The starting design is a 118-residue nanobody that lies across a set of strands of the betaproteobacterial molecular chaperone DnaJ, with its CDR3 reaching a neighboring helix.

Target sequence: MRKIVALTITLFLFAALHANSDELNSGKGVGFKTVDDALAFLKTKASVTFTVTKPDGWIIANDSAPFTIWSFTPEGHYAYPAVVKRELKQNEKGEVSIEMTALCQAQKEPCDRLIKEFQDMNNKARKNVQDNLNK

Starting binder: QVQLVESGGGLVQAGGSLRLSCVVSGSISFVDIMGWYRQAPGKQRELVAAIMSNGSTFYVDSVKGRFTISKDNAKKTVYLQMNSLKPEDTADYFCNLLLDPPGSSNVWGQGTQVTVSS

Backbone model:
């Protein structure tokens, strides 16, 4: 249980306000209310190009400004409709990170599984390379 | 089976140039983003450059202007042109195939060593 911030917390709500008990959109969200709205917006953005994966049919929107990948689940996917946004960021020390947010309009458990699969994929790539070097 | 093979490393004097290659062989259905990483002895691995399927690129500040990432889709090859090399660029260099979406095959190469002497 998270601690309630002084504000008042109105108390138990405050413990819930801070994070994981948020629903629907992860903390920050992808900035759209629906997956269809996100896709429609990206289609108007000149820095974005689209690829459709085969045979699975994911719609991938590659944005060069900022360097961002949007992955839209295809019809029939267990977490449809959903979009995962991944942006590469670099801090002042030159360290690179992936900022990931998602919007998932499926049921909660499929959405949680989708997000975990993306998180695991991002972490596994980084971990596997490091493990090979430490041998 | 999918394999990823880095090559083109070697010993070079400061100010010199090298071109690294990353060849993907075997069966692969989708490549969305590729990156080059490096790891110096005793240090954490770091990304140095990335390229999207549309050709858009990303560079860390320490290599910007000196390194160029590019690709040849027909050859399934990603390149890293390294110019104006510095001793600080000494590392094992690895490419990473970022498959999107999840469930795609994960591939890793053996890396290629770059040593820049002063």
């Amino acid at each position: 249980m998270r601690k309630i911030v002084a504000l008042t917390i109105t108390l138990f709500l405050f413990a819930a306000l801070h994070a994981n008990s948020d629903e629907l959109n992860s903390g920050k969200g992808v900035g759209f209310k629906t997956v269809d709205d996100a896709l429609a917006f990206l289609k108007t953005k000149a820095s974005v190009t689209f690829t459709v994966t085969k045979p699975d049919g994911w719609i991938i929107a590659n944005d060069s400004a900022p360097f961002t990948i949007w992955s839209f689940t295809p019809e029939g996917h267990y977490a449809y409709p959903a979009v995962v946004k991944r942006e590469l960021k670099q801090n002042e020390k030159g360290e690179v990170s992936i900022e990931m947010t998602a919007l998932c309009q499926a049921q909660k458990e499929p959405c949680d599984r989708l997000i975990k699969e993306f998180q695991d994929m991002n972490n596994k790539a980084r971990k596997n390379v490091q493990d090979n070097l430490n041998k | 089976q999918v394999q990823l093979v880095e090559s083109g490393g070697g010993l070079v004097q400061a100010g010199g140039s090298l071109r690294l290659s990353c060849v993907v062989s075997g069966s692969i259905s989708f490549v969305d983003i590729m990156g080059w990483y490096r790891q110096a002895p005793g240090k954490q691995r770091e990304l140095v450059a990335a390229i999207m399927s549309n050709g858009s690129t990303f560079y860390v500040d320490s290599v910007k202007g000196r390194f160029t990432i590019s690709k040849d889709n027909a050859k399934k090859t990603v390149y890293l042109q390294m110019n104006s090399l510095k001793p600080e660029d000494t590392a094992d260099y690895f490419c990473n195939l970022l498959l999107d979406p999840p469930g795609s095959s994960n591939v890793w190469g053996q890396g290629t060593q770059v040593t820049v002497s002063s």

Numbering is sequential along each chain and follows no antibody scheme. Binder I33, A50, M52 and F58 gather around target F67, while binder P101 rests on target W58 and binder P102 meets the helix at E117, F118 and M121. All structures and outcomes here are model predictions, untested by experiment. Each step changes the best binder so far, called the reference.

Step 1 makes D32S and F58Y. Binder D32 grazes target N62, and F58 lies against target F67, L88 and V96. The predicted consequence for complex formation is a loss. Y58 hydrogen-bonds to target Q90 but leaves V96, perhaps a poor trade in a nonpolar patch.

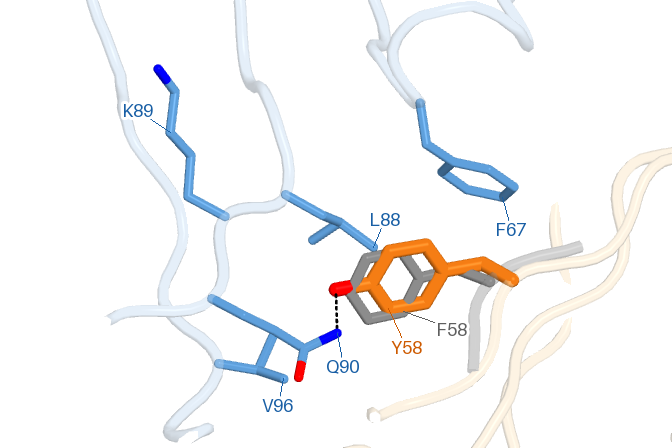
F58Y near target F67, L88, Q90 and V96, with the old side chain gray, the new one orange and target residues blue. Here and below, any dashes link polar atoms that lie close in one sampled model; the text counts only contacts that most of the models share.

Step 2 pairs M52F with D100H. M52 touches target N62, D63 and F67; D100 hydrogen-bonds to target S71 and forms a salt bridge with R86. With these changes, predicted binding goes down. F52 reaches target I69 and L88 but leaves D63, and H100 holds target R86 through a backbone hydrogen bond. Losing the charge pair may contribute.

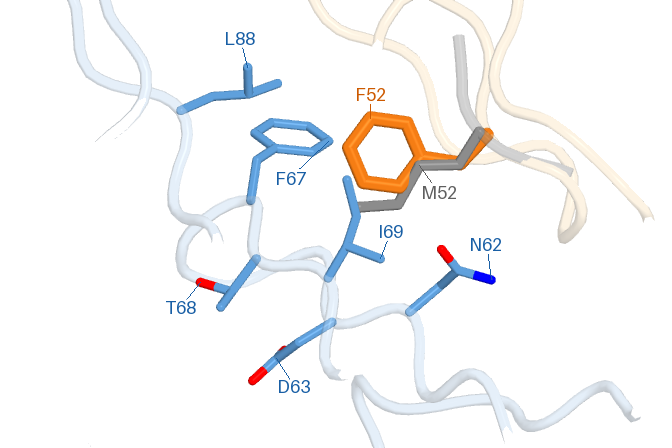
M52F beside target N62, D63, F67, I69 and L88.

Step 3 introduces S53T and P102Y. S53 hydrogen-bonds to target N62, and P102 sits on the target helix. The pair is computed to be unfavorable. T53 loses the bond and Y102 turns toward target T53, D56 and W58, which apparently does not compensate for leaving the helix.

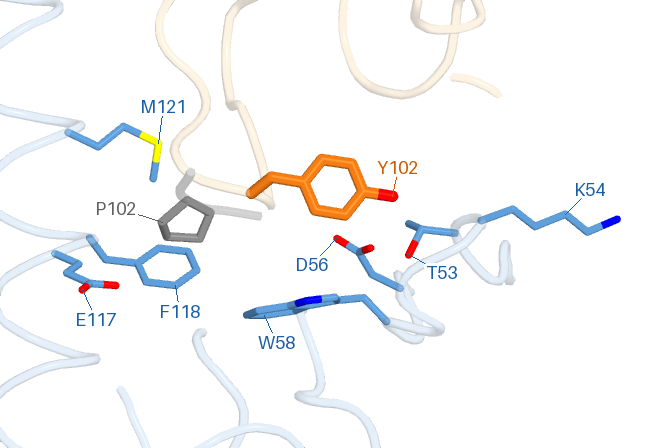
P102Y among target T53, D56, W58, E117, F118 and M121.

Step 4 makes D32N and S105R. D32 only brushes target N62, and S105 has no steady partner. For complex formation, the modelled result is a gain, and both changes enter the reference. N32 hydrogen-bonds to target N62 while R105 finds no lasting contact, so the neutral amide is the likelier contributor, though it is not tested alone.

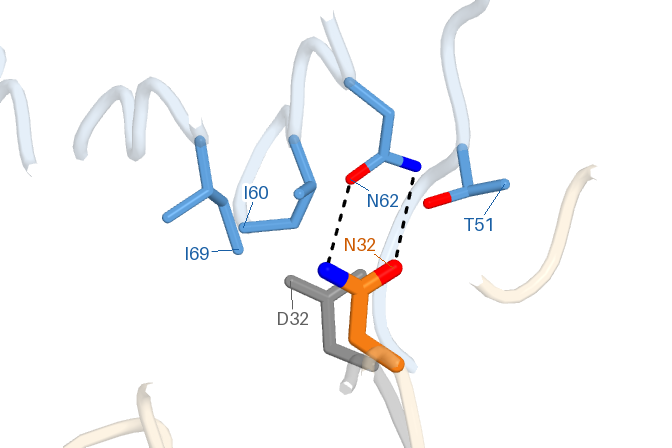
D32N near target T51, I60, N62 and I69.

Step 5 combines V31G and I33P. V31 makes no consistent contact, whereas I33 leans on target F67 and I69. When both are made, expected binding goes up, and they are carried forward. G31 skims target T51, P33 keeps target I69, and binder L98 gains target F67, although binder N32 and S53 lose their hydrogen bonds to target N62. The contacts do not explain the gain; glycine and proline may favor a better-fitting loop shape.

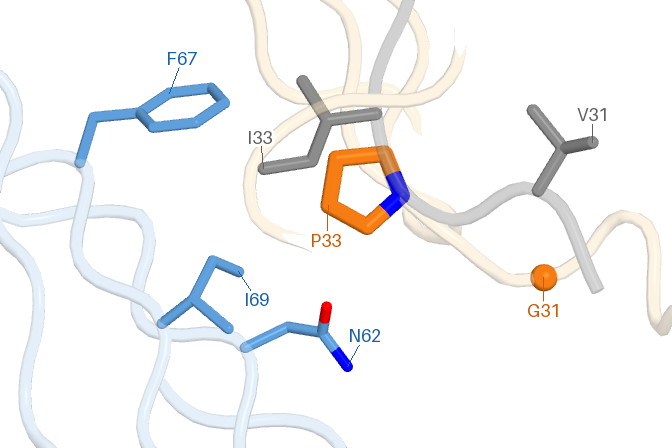
I33P and V31G with target N62, F67 and I69.

Step 6 tries M52Y and P102L. M52 spans target N62, D63, S64 and F67, and P102 touches target W58 and the helix. The pair is predicted to be strongly unfavorable. No reliable pose emerges, so crowding by the larger side chains is only a conjecture.

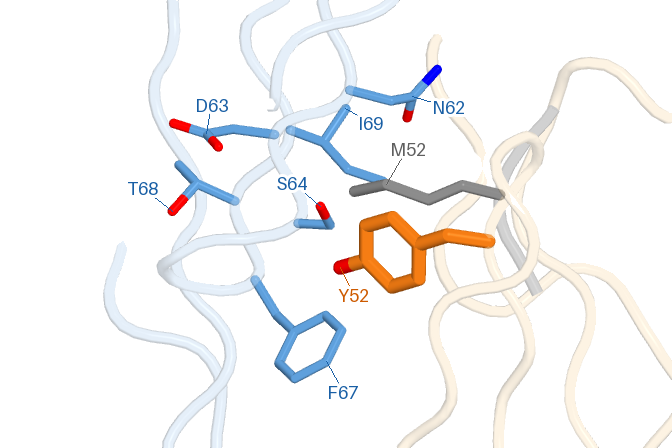
M52Y beside target N62, D63, S64 and F67.

Step 7 makes S56R and P101A. S56 lightly touches target S64 and F67, while P101 nestles against target T53, W58 and I60. The computed effect on complex formation is a large loss. R56 remains peripheral, A101 merely grazes target M121, and the binder shifts. Alanine probably cannot replace the packing and rigidity of the proline ring.

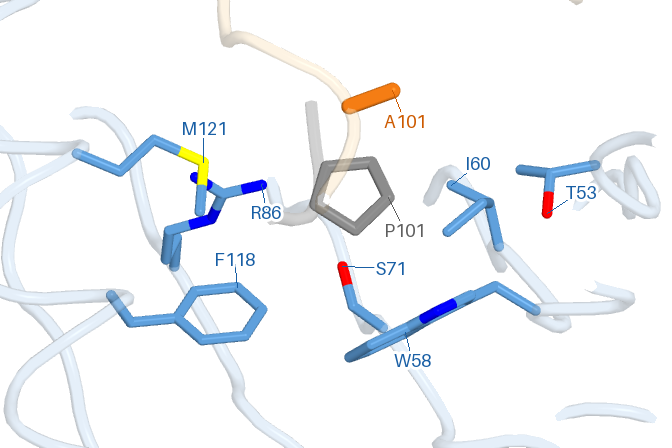
P101A among target T53, W58, I60 and M121.

Step 8 joins F58S to L99F. F58 covers target F67, L88 and V96; L99 contacts target I69, R86, L88 and I98, with a backbone hydrogen bond to R86. With both in place, predicted binding falls sharply. S58 scarcely reaches the target, F99 keeps its neighbors but loses the bond, and the pose moves. Lost aromatic cover and added bulk could each be responsible.

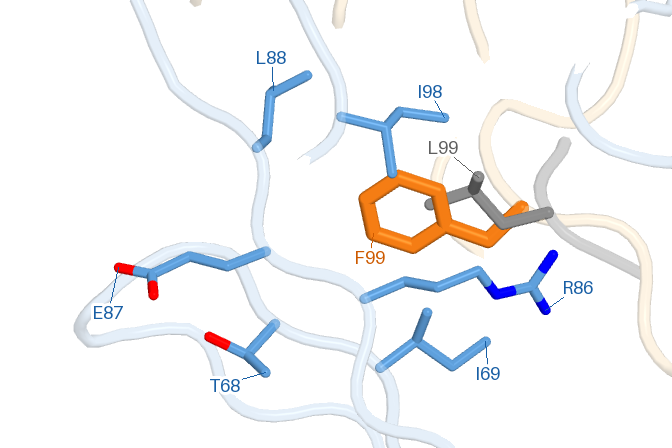
L99F near target I69, R86, L88 and I98.

Step 9 repeats F58S, now with L98N. Both original residues rest on target F67. The combination is modelled as highly unfavorable. The binder cannot be placed with confidence, plausibly because two hydrophobic contacts give way to small polar groups.

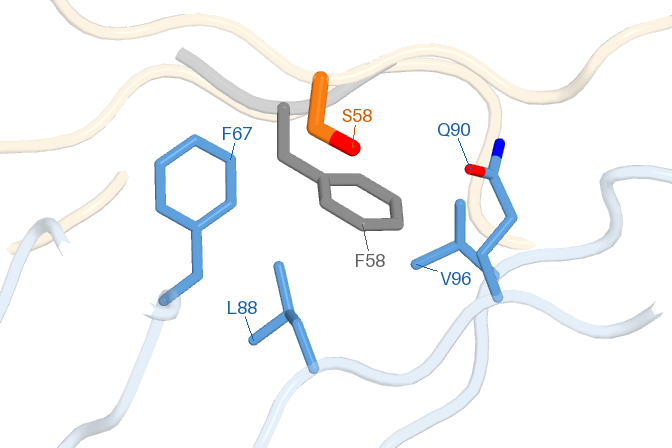
F58S with target F67, L88, Q90 and V96.

Step 10 makes S56R and G103R. S56 skims target S64 and F67, and G103 skims target D56. The expected consequence for the complex is a loss. R56 hydrogen-bonds to the backbone of target S64 and presses on F67, but R103 forms no salt bridge. Binder A50, M52 and F58 each give up a contact, suggesting that the added bulk disturbs existing packing.

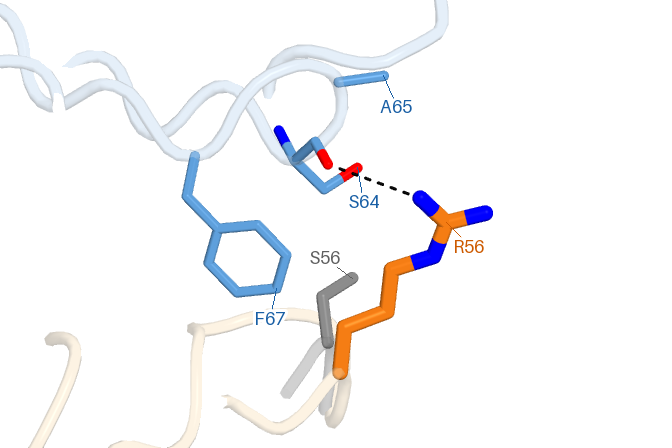
S56R beside target S64, A65 and F67.

Step 11 introduces N54L and L99Y. N54 touches target T49, and L99 sits among target I69, R86, L88 and I98. If these changes are made, modelled binding drops steeply. L54 adds target S47, and Y99 hydrogen-bonds to the backbone of target F67 and L88. However, the pose shifts and binder P33 and A50 lose packing, so a ring at position 99 may be too large.

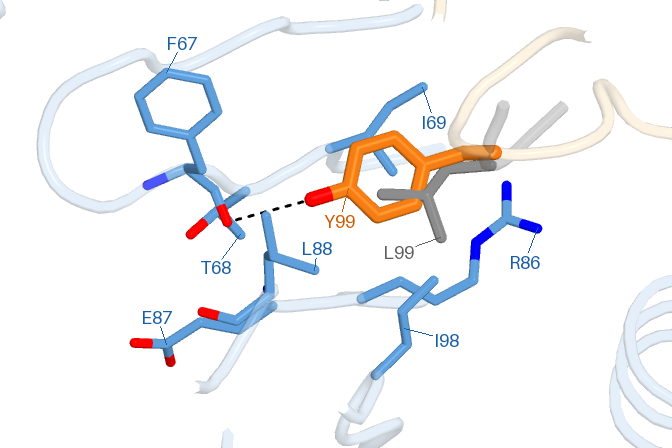
L99Y among target F67, I69, R86, L88 and I98.

Step 12 makes L99G and S104G. L99 has the same neighbors, and S104 has no stable contact. The pair is predicted to be favorable and joins the reference. G99 only brushes target I60, I69 and R86, but binder N32 now settles on target T51 and I60 and hydrogen-bonds to T51. Less bulk or a freer CDR3 backbone may let CDR1 seat more closely.

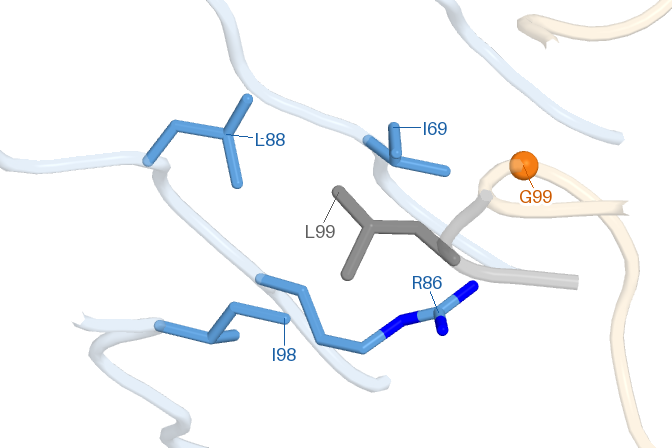
L99G near target I69, R86, L88 and I98.

Step 13 pairs A50R with L98M. A50 abuts target F67; L98 now lies on target I69 and makes a backbone hydrogen bond to R86. The predicted result for complex formation is a large loss. There is no dependable pose to inspect, but a long, charged arginine would probably fit badly in alanine's small, nonpolar space.

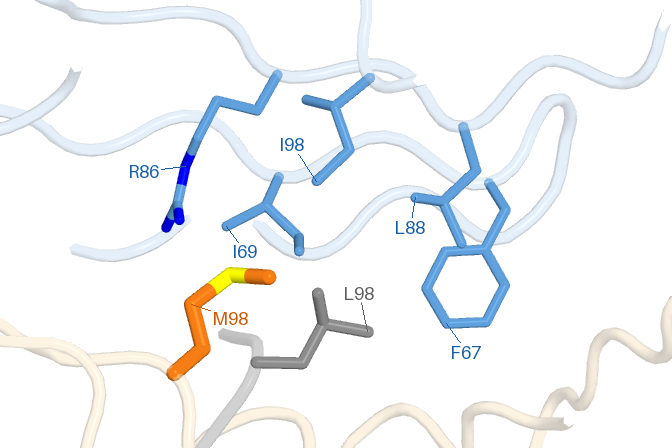
L98M, laid onto the reference pose, with target F67, I69, R86 and L88.

Step 14 tries S53Y and L98H. S53 now lacks a steady partner, while L98 engages target I69 and R86. With these changes, computed binding goes far down. The placement is again uncertain. Every replacement of L98 shares this result, which suggests that leucine matters, although each comes with a second change.

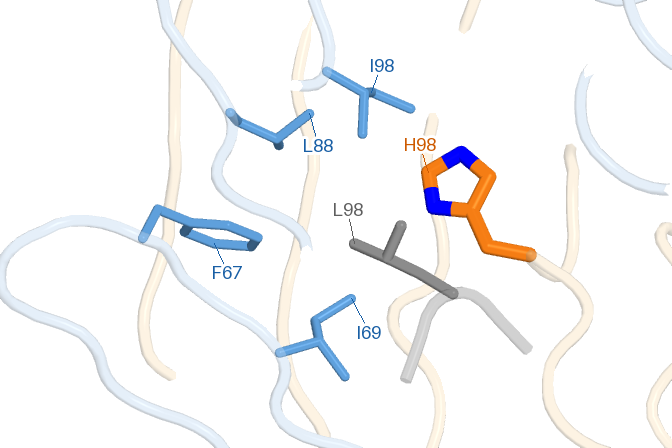
L98H beside target F67, I69, L88 and I98.

Step 15 makes S27V and N54Y. S27 grazes target K54, and N54 is only loosely near target S47, T49 and S64. The pair has essentially no predicted effect, and the reference stands. V27 stays marginal and Y54 rests on target T49, consistent with tolerant positions at the rim.

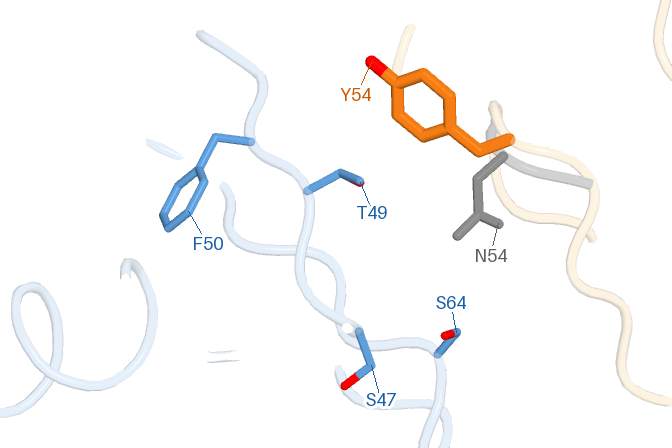
N54Y near target S47, T49, F50 and S64.

Step 16 combines Y59L and P101L. Y59 makes a backbone hydrogen bond to target Q90, and P101 fits against target T53, W58 and I60. The modelled consequence for the complex is a large loss. L59 loses the bond, L101 trades target T53 for F118, and binder N32 lets go of target T51 and I60. Leucine may fail to hold the loop shape that proline sets.

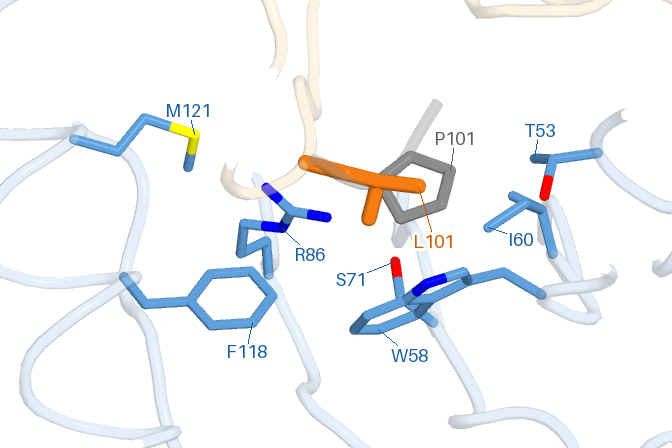
P101L among target T53, W58, I60 and F118.

Step 17 makes P33R and D100W. P33 lies against target N62, F67 and I69, while D100 now only brushes target R86 and M121. When both are made, expected binding falls greatly. No trustworthy pose is available to explain this, though both replacements may be too bulky.

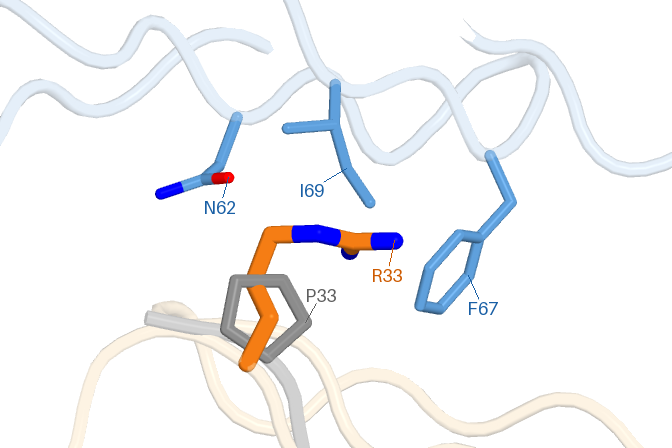
P33R, laid onto the reference pose, with target N62, F67 and I69.

The best design is the reference from step 12, carrying V31G, D32N, I33P, L99G, S104G and S105R. It is predicted to be far better than the start, and its interface is modelled with confidence.

Final binder: QVQLVESGGGLVQAGGSLRLSCVVSGSISFGNPMGWYRQAPGKQRELVAAIMSNGSTFYVDSVKGRFTISKDNAKKTVYLQMNSLKPEDTADYFCNLLGDPPGGRNVWGQGTQVTVSS

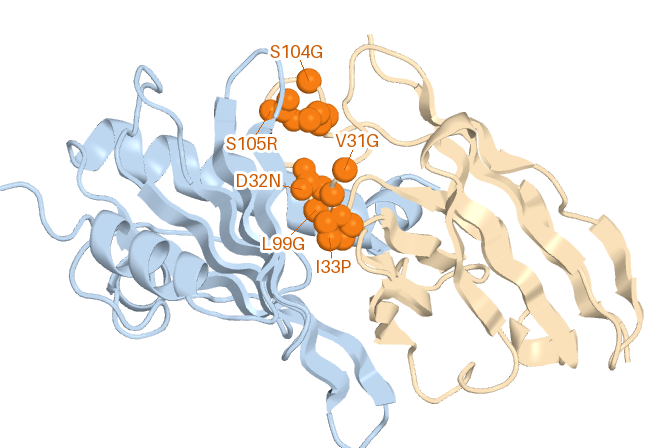
The whole final complex, with the target pale blue, the binder pale orange and side chains that differ from the start as orange spheres.

The predictions favor close, mostly nonpolar packing over target F67, I69, L88 and V96, supplied by compact binder P33 and A50, flexible M52, aromatic F58 and aliphatic L47 and L98. They also favor prolines at binder positions 101 and 102, against target W58 and the adjacent helix, a neutral amide at 32 that can hydrogen-bond to target T51 and N62, and glycines at binder positions 31, 99 and 104.

Around this center, binder Y59 and D61 hydrogen-bond to target Q90, and binder R105 ends up in a salt bridge with target D56. Binder R45, N106 and W108 hold the target stretch from K124 to K127 through packing and backbone hydrogen bonds.

The predictions disfavor aromatic rings at binder positions 52 and 99, arginine at 33, 50 or 56, and replacement of F58, L98, P101 or P102, with the caution that these preferences are inferred from paired changes. In these models, a new hydrogen bond seldom makes up for disturbing the packing at the center of the interface.